Side-chain chemistry of an antibody Fv against a DsrE/DsrF-like protein

This site asks a binder to satisfy charged and greasy groups side by side. The target, a DsrE/DsrF-like family protein from Eubacteriales, presents a largely helical surface where carboxylates and lysines, which are costly to bury unpaired, mix with valine and leucine. All structures and effects described here come from computation, not experiment.

Target sequence: MKVILHVNEKDRWDMAIGNIHNLLKLDPELIIEMLVHGEAIVNLEEKVSKSLGIYDDLEELSKKGVKFAACNNTMQKMKIDKNEMCDFVTVVPAGVMELIKKQNEGYSYVKP

Starting Fv: VH: QITLKESGPTLVKPTQTLTLTCTFSGFSEDPDYLIFSWIRQPPGKALEWLASILYNDIPDYNPSLKSRLTVTKDTSKNQVVLTMTNMDPVDTATYYCARLYSRALDYWGQGTLVTVSS VL: DIQMTQSPSSLSTSVGDRVTITCRASQDIRKSLAWYQQKPGKAPKLLIYDATKLQSGVASRFSGSGSGTDFTFTISSLQPEDVATYFCQQYWGYLITFGQGTKLEIK

Computed backbone of the complex, before any changes:
Amino acid sequence: MKVILHVNEKDRWDMAIGNIHNLLKLDPELIIEMLVHGEAIVNLEEKVSKSLGIYDDLEELSKKGVKFAACNNTMQKMKIDKNEMCDFVTVVPAGVMELIKKQNEGYSYVKP
Amino acid sequence: QITLKESGPTLVKPTQTLTLTCTFSGFSEDPDYLIFSWIRQPPGKALEWLASILYNDIPDYNPSLKSRLTVTKDTSKNQVVLTMTNMDPVDTATYYCARLYSRALDYWGQGTLVTVSS
Amino acid sequence: DIQMTQSPSSLSTSVGDRVTITCRASQDIRKSLAWYQQKPGKAPKLLIYDATKLQSGVASRFSGSGSGTDFTFTISSLQPEDVATYFCQQYWGYLITFGQGTKLEIK
């Protein structure tokens, strides 16, 4: 089973992360991607994630196979360089296209 | 040494606008990534969060007070400024600024008592 | 919105006793909880963050446990200087909520 979570608002972040943790408790083999764009994308920056106290949790989830995907169009709009992102973040060309592509590949769509 | 100090008026009349300044120093982090919060405590009552100023100067406000609050950060002056409009006697409290890090408030100013009275 | 229910509201006990204070969140906040000590006329002092982690410079008799909705703060052996009010605090969805506090006194 495969799921893509769609997060574009910073105040939905904690719910989305909680959902990922609960999903992995229920099925450790679940394939999980979190696609981030909009104002939430800054939470994937290394310095921001450390200041917010979320970096260690993201790193742990990444080691468990969770993919964190950042929208390049959003990064360019907000002038965020890839070297400012956490090392485990995957940059995708466009967030909306990533959502469409993954749903066509059989991912279930969740917006927390 | 890391310090936070609140400054501003100690007496405000009803309907006036309160402006408080927090001057911070001693943090080794880039000030653009420092997050500060304003918290108040009415005498003998619980703490109430008012606002935070996040990375890149993005503000968050307590929803019940949002229409009355403005928070800004000027990193060139090491200052965080809170403005609260239409003050009322129920707003009498000690006002604190604090640094938010790792989801907790690890450094606090000493606080300043603001009394709202005719 | 997330409500934090702290209990008891006051507690009187003896030096050397174990003290236990609880906080309950109205929804799952994972480990996004901190504990503070506040003495009269002073700002709160952070004791515990991330539900269980001891802040630097804080005495080891203080500890925190729990996750999700139920959290416990413990003083393993009460000292005279621990007389204070204790608060929990959550940070979920960029909103901060404090518990109402527990006044701790010595008999």

Numbering is sequential along each chain, and binder residues are marked VH or VL. Each variant is made from the running best, initially the starting Fv, and compared with it.

1. Here VH Y55->M/VH S102->L/VL R30->H is examined. Predicted binding is greatly diminished. Beforehand, VH Y55 rests on target V42, V48 and L52, VH S102 hydrogen-bonds through its backbone to target S51, and VL R30 engages target H21 and D57. The variant cannot be placed reliably, and no single replacement can be blamed.

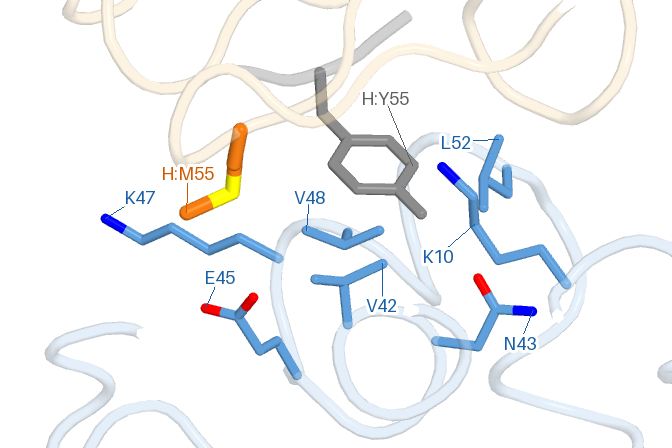
VH Y55->M is shown near target V42, V48 and L52, with the old side chain gray, the new one orange and target residues blue. Only one of the repeated predictions is pictured each time, with dashes for its possible hydrogen bonds; the text follows the consensus of the predictions, so the two can differ.

2. Engineered into the running best, VH Y33->L/VH R103->K/VL G93->K is predicted to loosen binding sharply. VH Y33 originally lies against target K47 and V48, while the VH R103 side chain and VL G93 backbone both engage target D14. No dependable model emerges to separate the three effects.

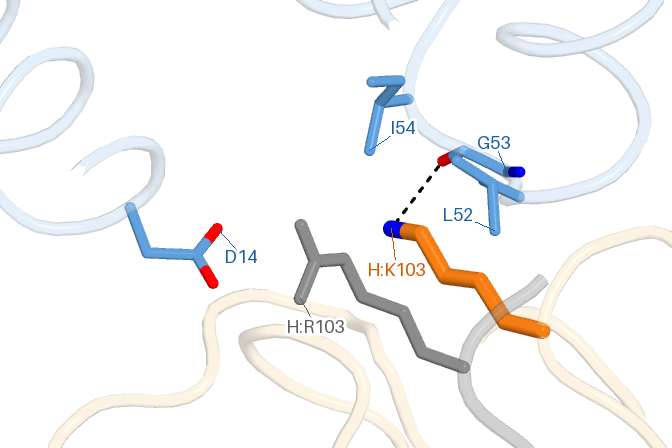
VH R103->K appears with target D14, L52, G53 and I54.

3. VL Y94->D renders the modelled binder far less sticky toward the target. This CDR-L3 tyrosine touches target K10 and L52 and hydrogen-bonds to target N43. The variant's position is uncertain, but aspartate is probably too short and polar to do both jobs.

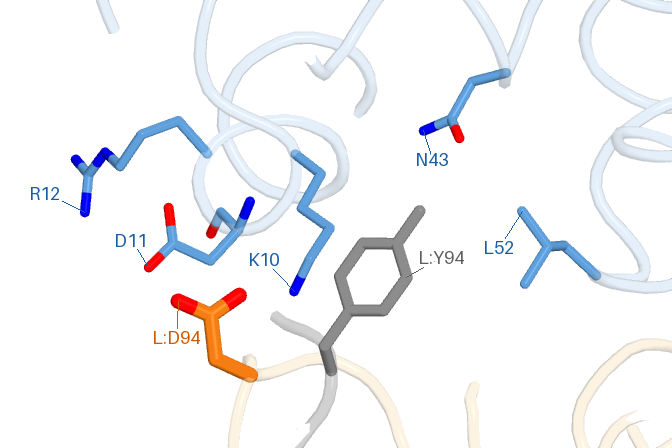
VL Y94->D is overlaid on the earlier pose beside target K10, N43 and L52.

4. The predicted interface after VH Y33->Q is much less stable. In CDR-H1, the tyrosine covers target K47 and V48, and its backbone hydrogen-bonds to target S51. Glutamine presumably cannot replace the ring's broad packing face, although its own contacts are unresolved.

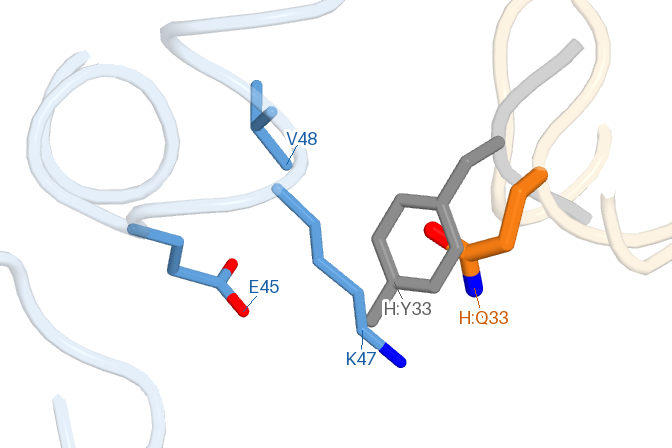
VH Y33->Q is laid onto the earlier pose near target E45, K47 and V48.

5. With VH Y33->F/VH L54->T/VH I58->R in place, the binder is predicted to underperform the running best badly. VH 33 keeps its ring, but VH L54 and VH I58, which flank target K10, become polar. Arginine might repel that lysine, though without a credible complex the cause stays open.

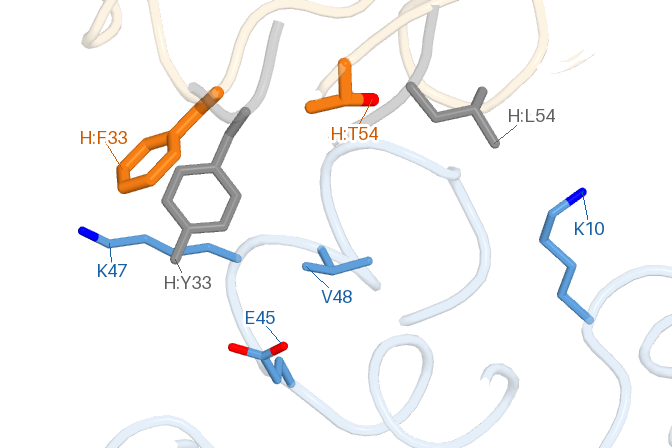
VH Y33->F/VH L54->T is overlaid on the earlier pose with target K10, K47 and V48.

6. Once VH I35->Y/VH Y101->Q/VH R103->L is made, the binder is expected to grip far more loosely than the running best. The original residues contact target L52, S51 and D14, respectively. Leucine cannot keep the salt bridge to target D14, but no trustworthy structure shows how the loss is shared.

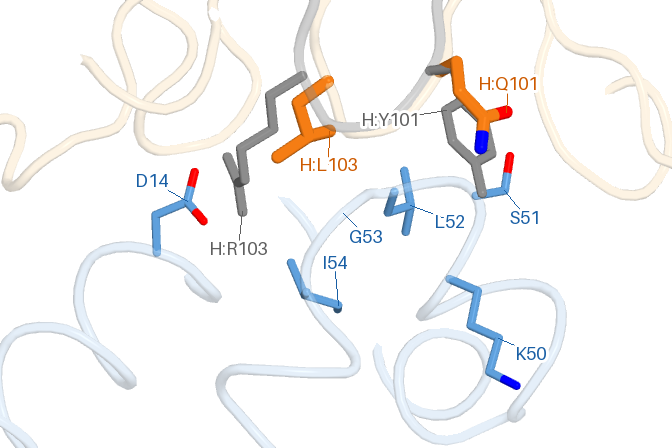
VH Y101->Q/VH R103->L is laid onto the earlier pose near target D14, S51 and L52.

7. Here VH R103->I is examined, and computed binding falls steeply. Isoleucine has neither the charge nor the reach with which this CDR-H3 arginine pairs with target D14. Losing that salt bridge is the likely cause, though the variant has no reliable bound geometry.

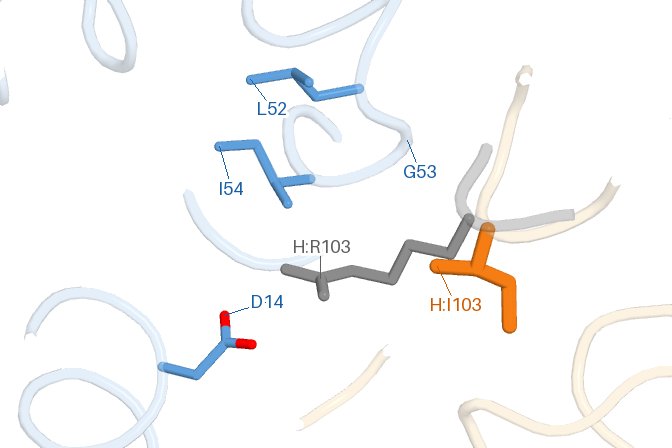
VH R103->I is drawn with target D14, L52, G53 and I54.

8. Engineered into the running best, VH S102->R tightens predicted binding. This CDR-H3 position keeps its backbone-to-backbone hydrogen bond with target S51, and the longer side chain now lies against target G53. The added packing may explain the gain. This variant becomes the running best.

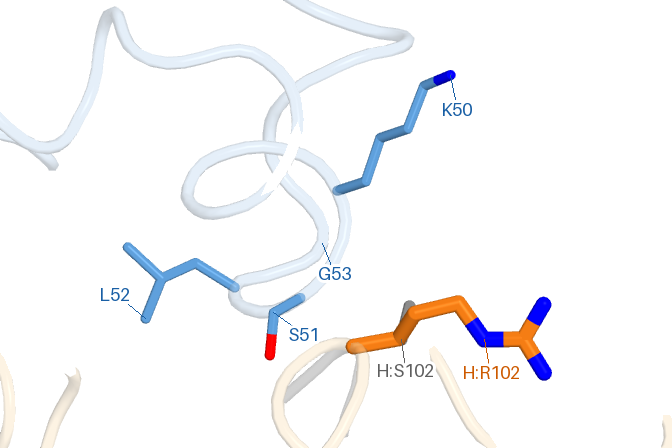
VH S102->R appears beside target K50, S51, L52 and G53.

9. VH P59->K leaves the modelled binder about as sticky as before. The CDR-H2 proline has no consistent target contact, and lysine only grazes target K10. Elsewhere, VH Y55 gains packing with target E45 and VH I58 with target V42, while VH L54 leaves target K10 and VL Y94 leaves target D11. These shifts seem to cancel, and the replacement is not kept.

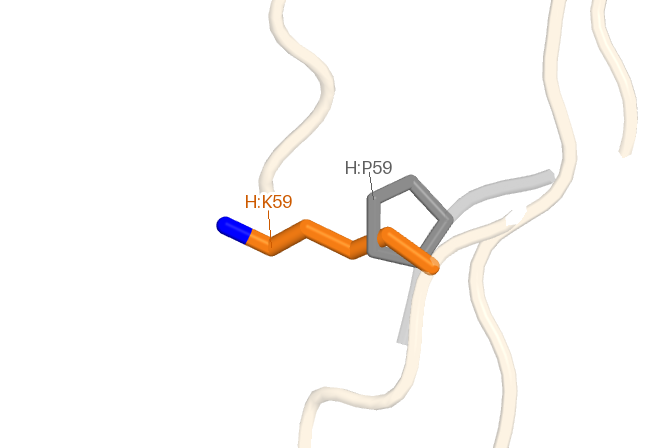
VH P59->K is shown with no target residue close enough to draw.

10. The computed interface after VH D60->Y/VH R103->N/VL W92->L is far less stable. The replacements remove the charges that pair VH D60 with target K10 and VH R103 with target D14, plus the VL W92 ring that leans on that aspartate. The complex is too uncertain to separate their effects.

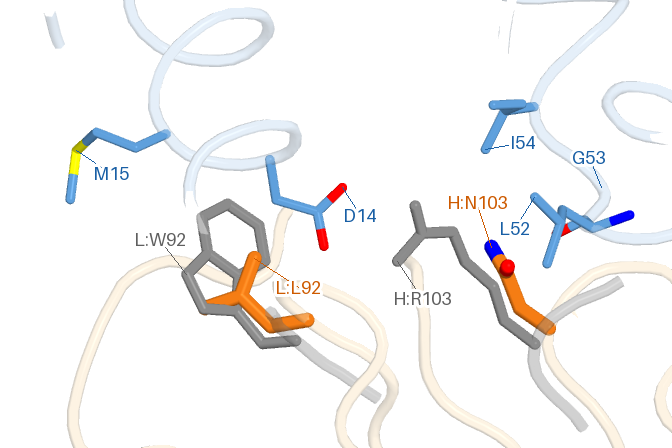
VH R103->N/VL W92->L is drawn near target D14, M15 and L52.

11. With VH R103->N alone in place, the binder is predicted to fall far short of the running best. No convincing complex results. Asparagine can donate hydrogen bonds but is short and neutral, suggesting that polarity alone cannot replace the salt bridge to target D14.

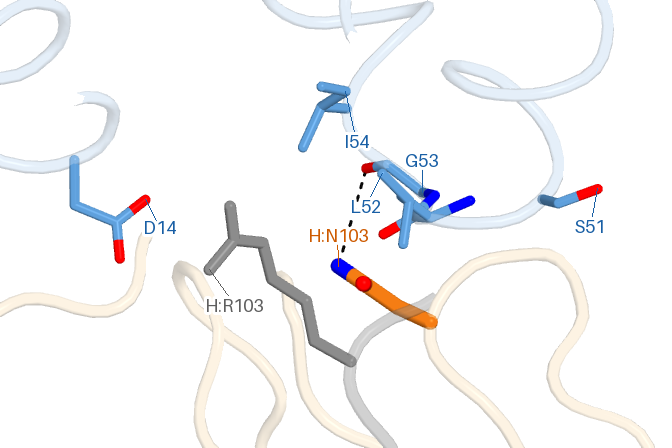
VH R103->N appears with target D14, S51 and L52.

12. Once VH R103->F is made, the expected grip is much looser. The ring's contacts cannot be assigned, but it offers bulk with no charge for target D14. As with isoleucine and asparagine, the missing ion pair is a plausible explanation.

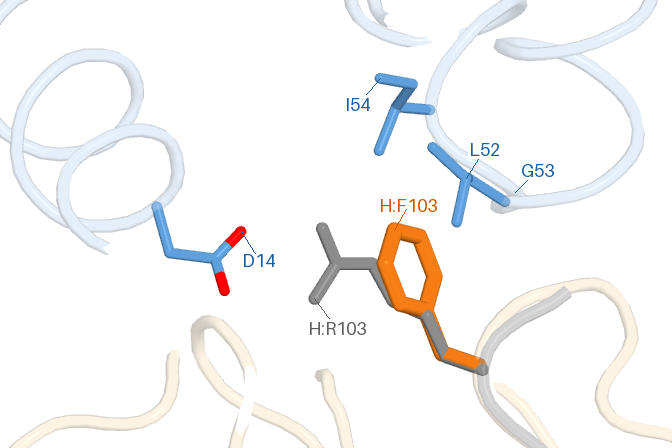
VH R103->F is overlaid on the earlier pose beside target D14 and L52.

13. Here VH Y33->R is examined. Predicted binding is diminished. Arginine still lies along target K47 and adds salt bridges to target E45 and E84, but gives up target V48. Together with the glutamine result, this suggests that the ring's nonpolar coverage is worth more here than new polar partners.

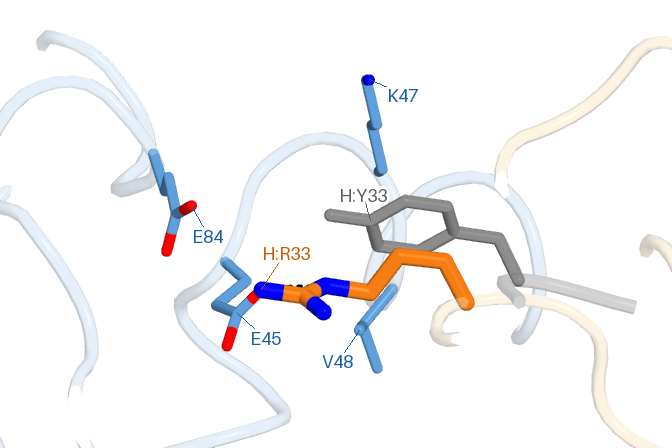
VH Y33->R is shown among target E45, K47, V48 and E84.

14. Engineered into the running best, VL Y91->F is computed to tighten binding. With or without its hydroxyl, this CDR-L3 ring only brushes target D14 and L52, and nearby VL Y94 loses its packing against target D11. The contacts do not explain the gain. The variant becomes the running best, retaining VH R102.

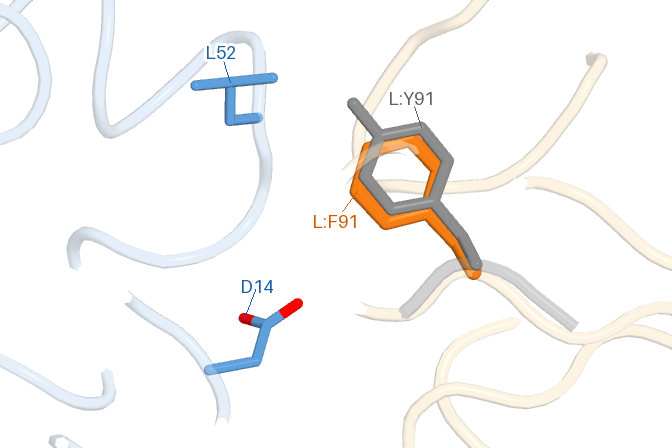
VL Y91->F is drawn beside target D14 and L52.

15. VH P59->K/VH D60->S/VH R102->L renders the modelled binder stickier. Target K10 loses its salt bridge with VH D60 and its packing with VH L54, but gains a hydrogen bond with the VH K59 backbone and packing with VH I58. VH L102 keeps the backbone bond to target S51 while releasing target G53, and VL Y94 settles against target N43. Rearrangement around the target lysine may help, but no replacement can be credited alone. All three enter the running best.

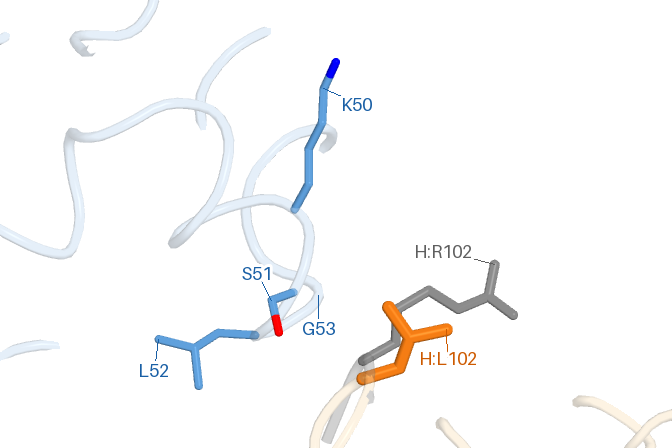
VH R102->L appears near target K50, S51, L52 and G53.

16. The predicted interface after VH S60->F is about as stable as before. Phenylalanine presses against target K10, which serine hardly reaches, while VL R30 loses its packing with target H21. One change may offset the other, and serine stays.

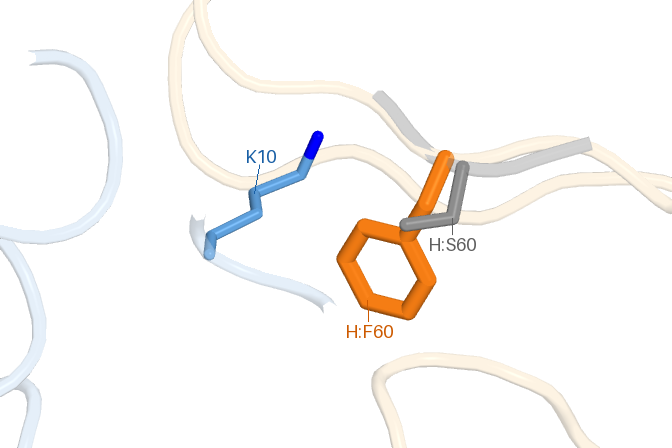
VH S60->F is shown next to target K10.

17. With VL G93->K in place, the binder is predicted to underperform the running best by a wide margin. The backbone hydrogen bond to target D14 survives, and lysine adds contact with target D11, but its positive charge comes close to target R12. Repulsion probably outweighs the extra contact.

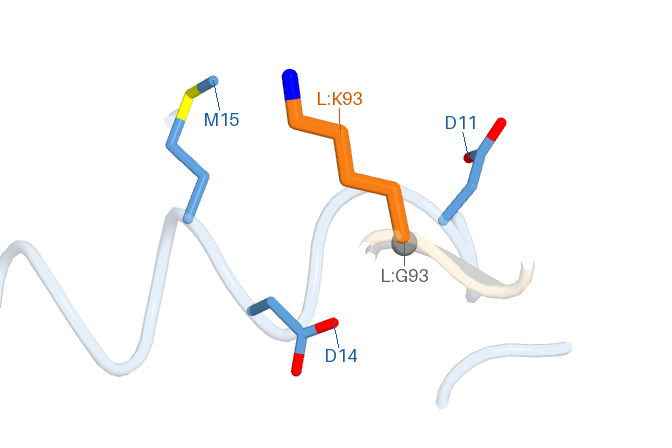
VL G93->K is drawn with target D11, D14 and M15.

18. Once VL R30->L is made, the binder is expected to grip more loosely than the running best. The CDR-L1 arginine lies against target H21, hydrogen-bonds to it and forms a salt bridge with target D57. Leucine makes no lasting contact, which likely accounts for the decline.

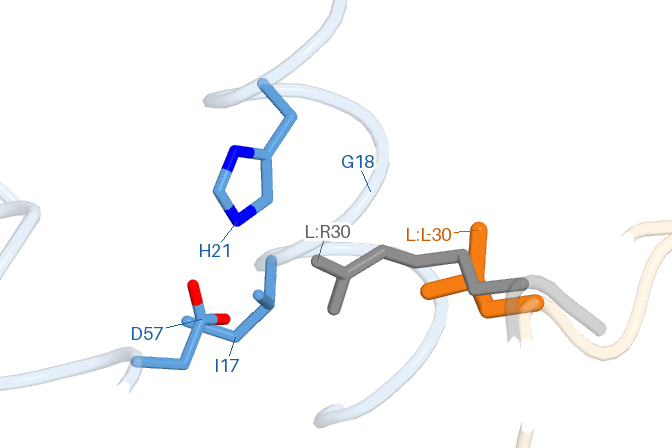
VL R30->L appears near target I17, G18, H21 and D57.

The best design overall is variant 15, which differs from the start by VH P59->K/VH D60->S/VH S102->L/VL Y91->F. Its interface is modelled confidently, and its predicted binding is far better than that of the starting Fv.

Final Fv: VH: QITLKESGPTLVKPTQTLTLTCTFSGFSEDPDYLIFSWIRQPPGKALEWLASILYNDIKSYNPSLKSRLTVTKDTSKNQVVLTMTNMDPVDTATYYCARLYLRALDYWGQGTLVTVSS VL: DIQMTQSPSSLSTSVGDRVTITCRASQDIRKSLAWYQQKPGKAPKLLIYDATKLQSGVASRFSGSGSGTDFTFTISSLQPEDVATYFCQQFWGYLITFGQGTKLEIK

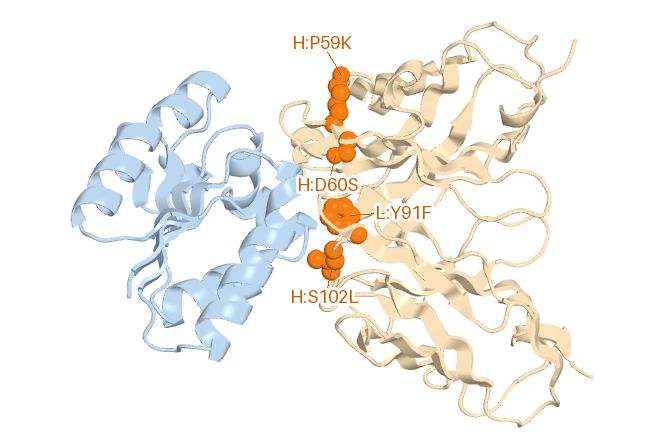
The whole final complex is shown with the target pale blue, the binder pale orange and side chains that differ from the start as orange spheres.

Against this target, the predictions favor long cationic side chains opposite two aspartates. VH R103 pairs with target D14 and, in the final model, also packs against target L52 and hydrogen-bonds to its backbone. VL R30 spans target H21 and D57. They also favor tyrosine at VH 33, over target K47 and V48, and at VL 94, against target K10, N43 and L52. VH I35, VH Y55, VH I58, VH Y101 and VL W92 supply further aliphatic and aromatic packing, though none is tested alone.

VH 102 holds target S51 through its backbone, and the better designs carry a larger side chain there, arginine or leucine. Phenylalanine is preferred to tyrosine at VL 91. The salt bridge to target K10 appears dispensable when VH K59, VH S60 and VH L102 come together. The models argue against neutral replacements for VH R103 or VL R30, trading the tyrosines at VH 33 or VL 94 for polar, nonaromatic side chains, and replacing VL G93 with a lysine that approaches target R12.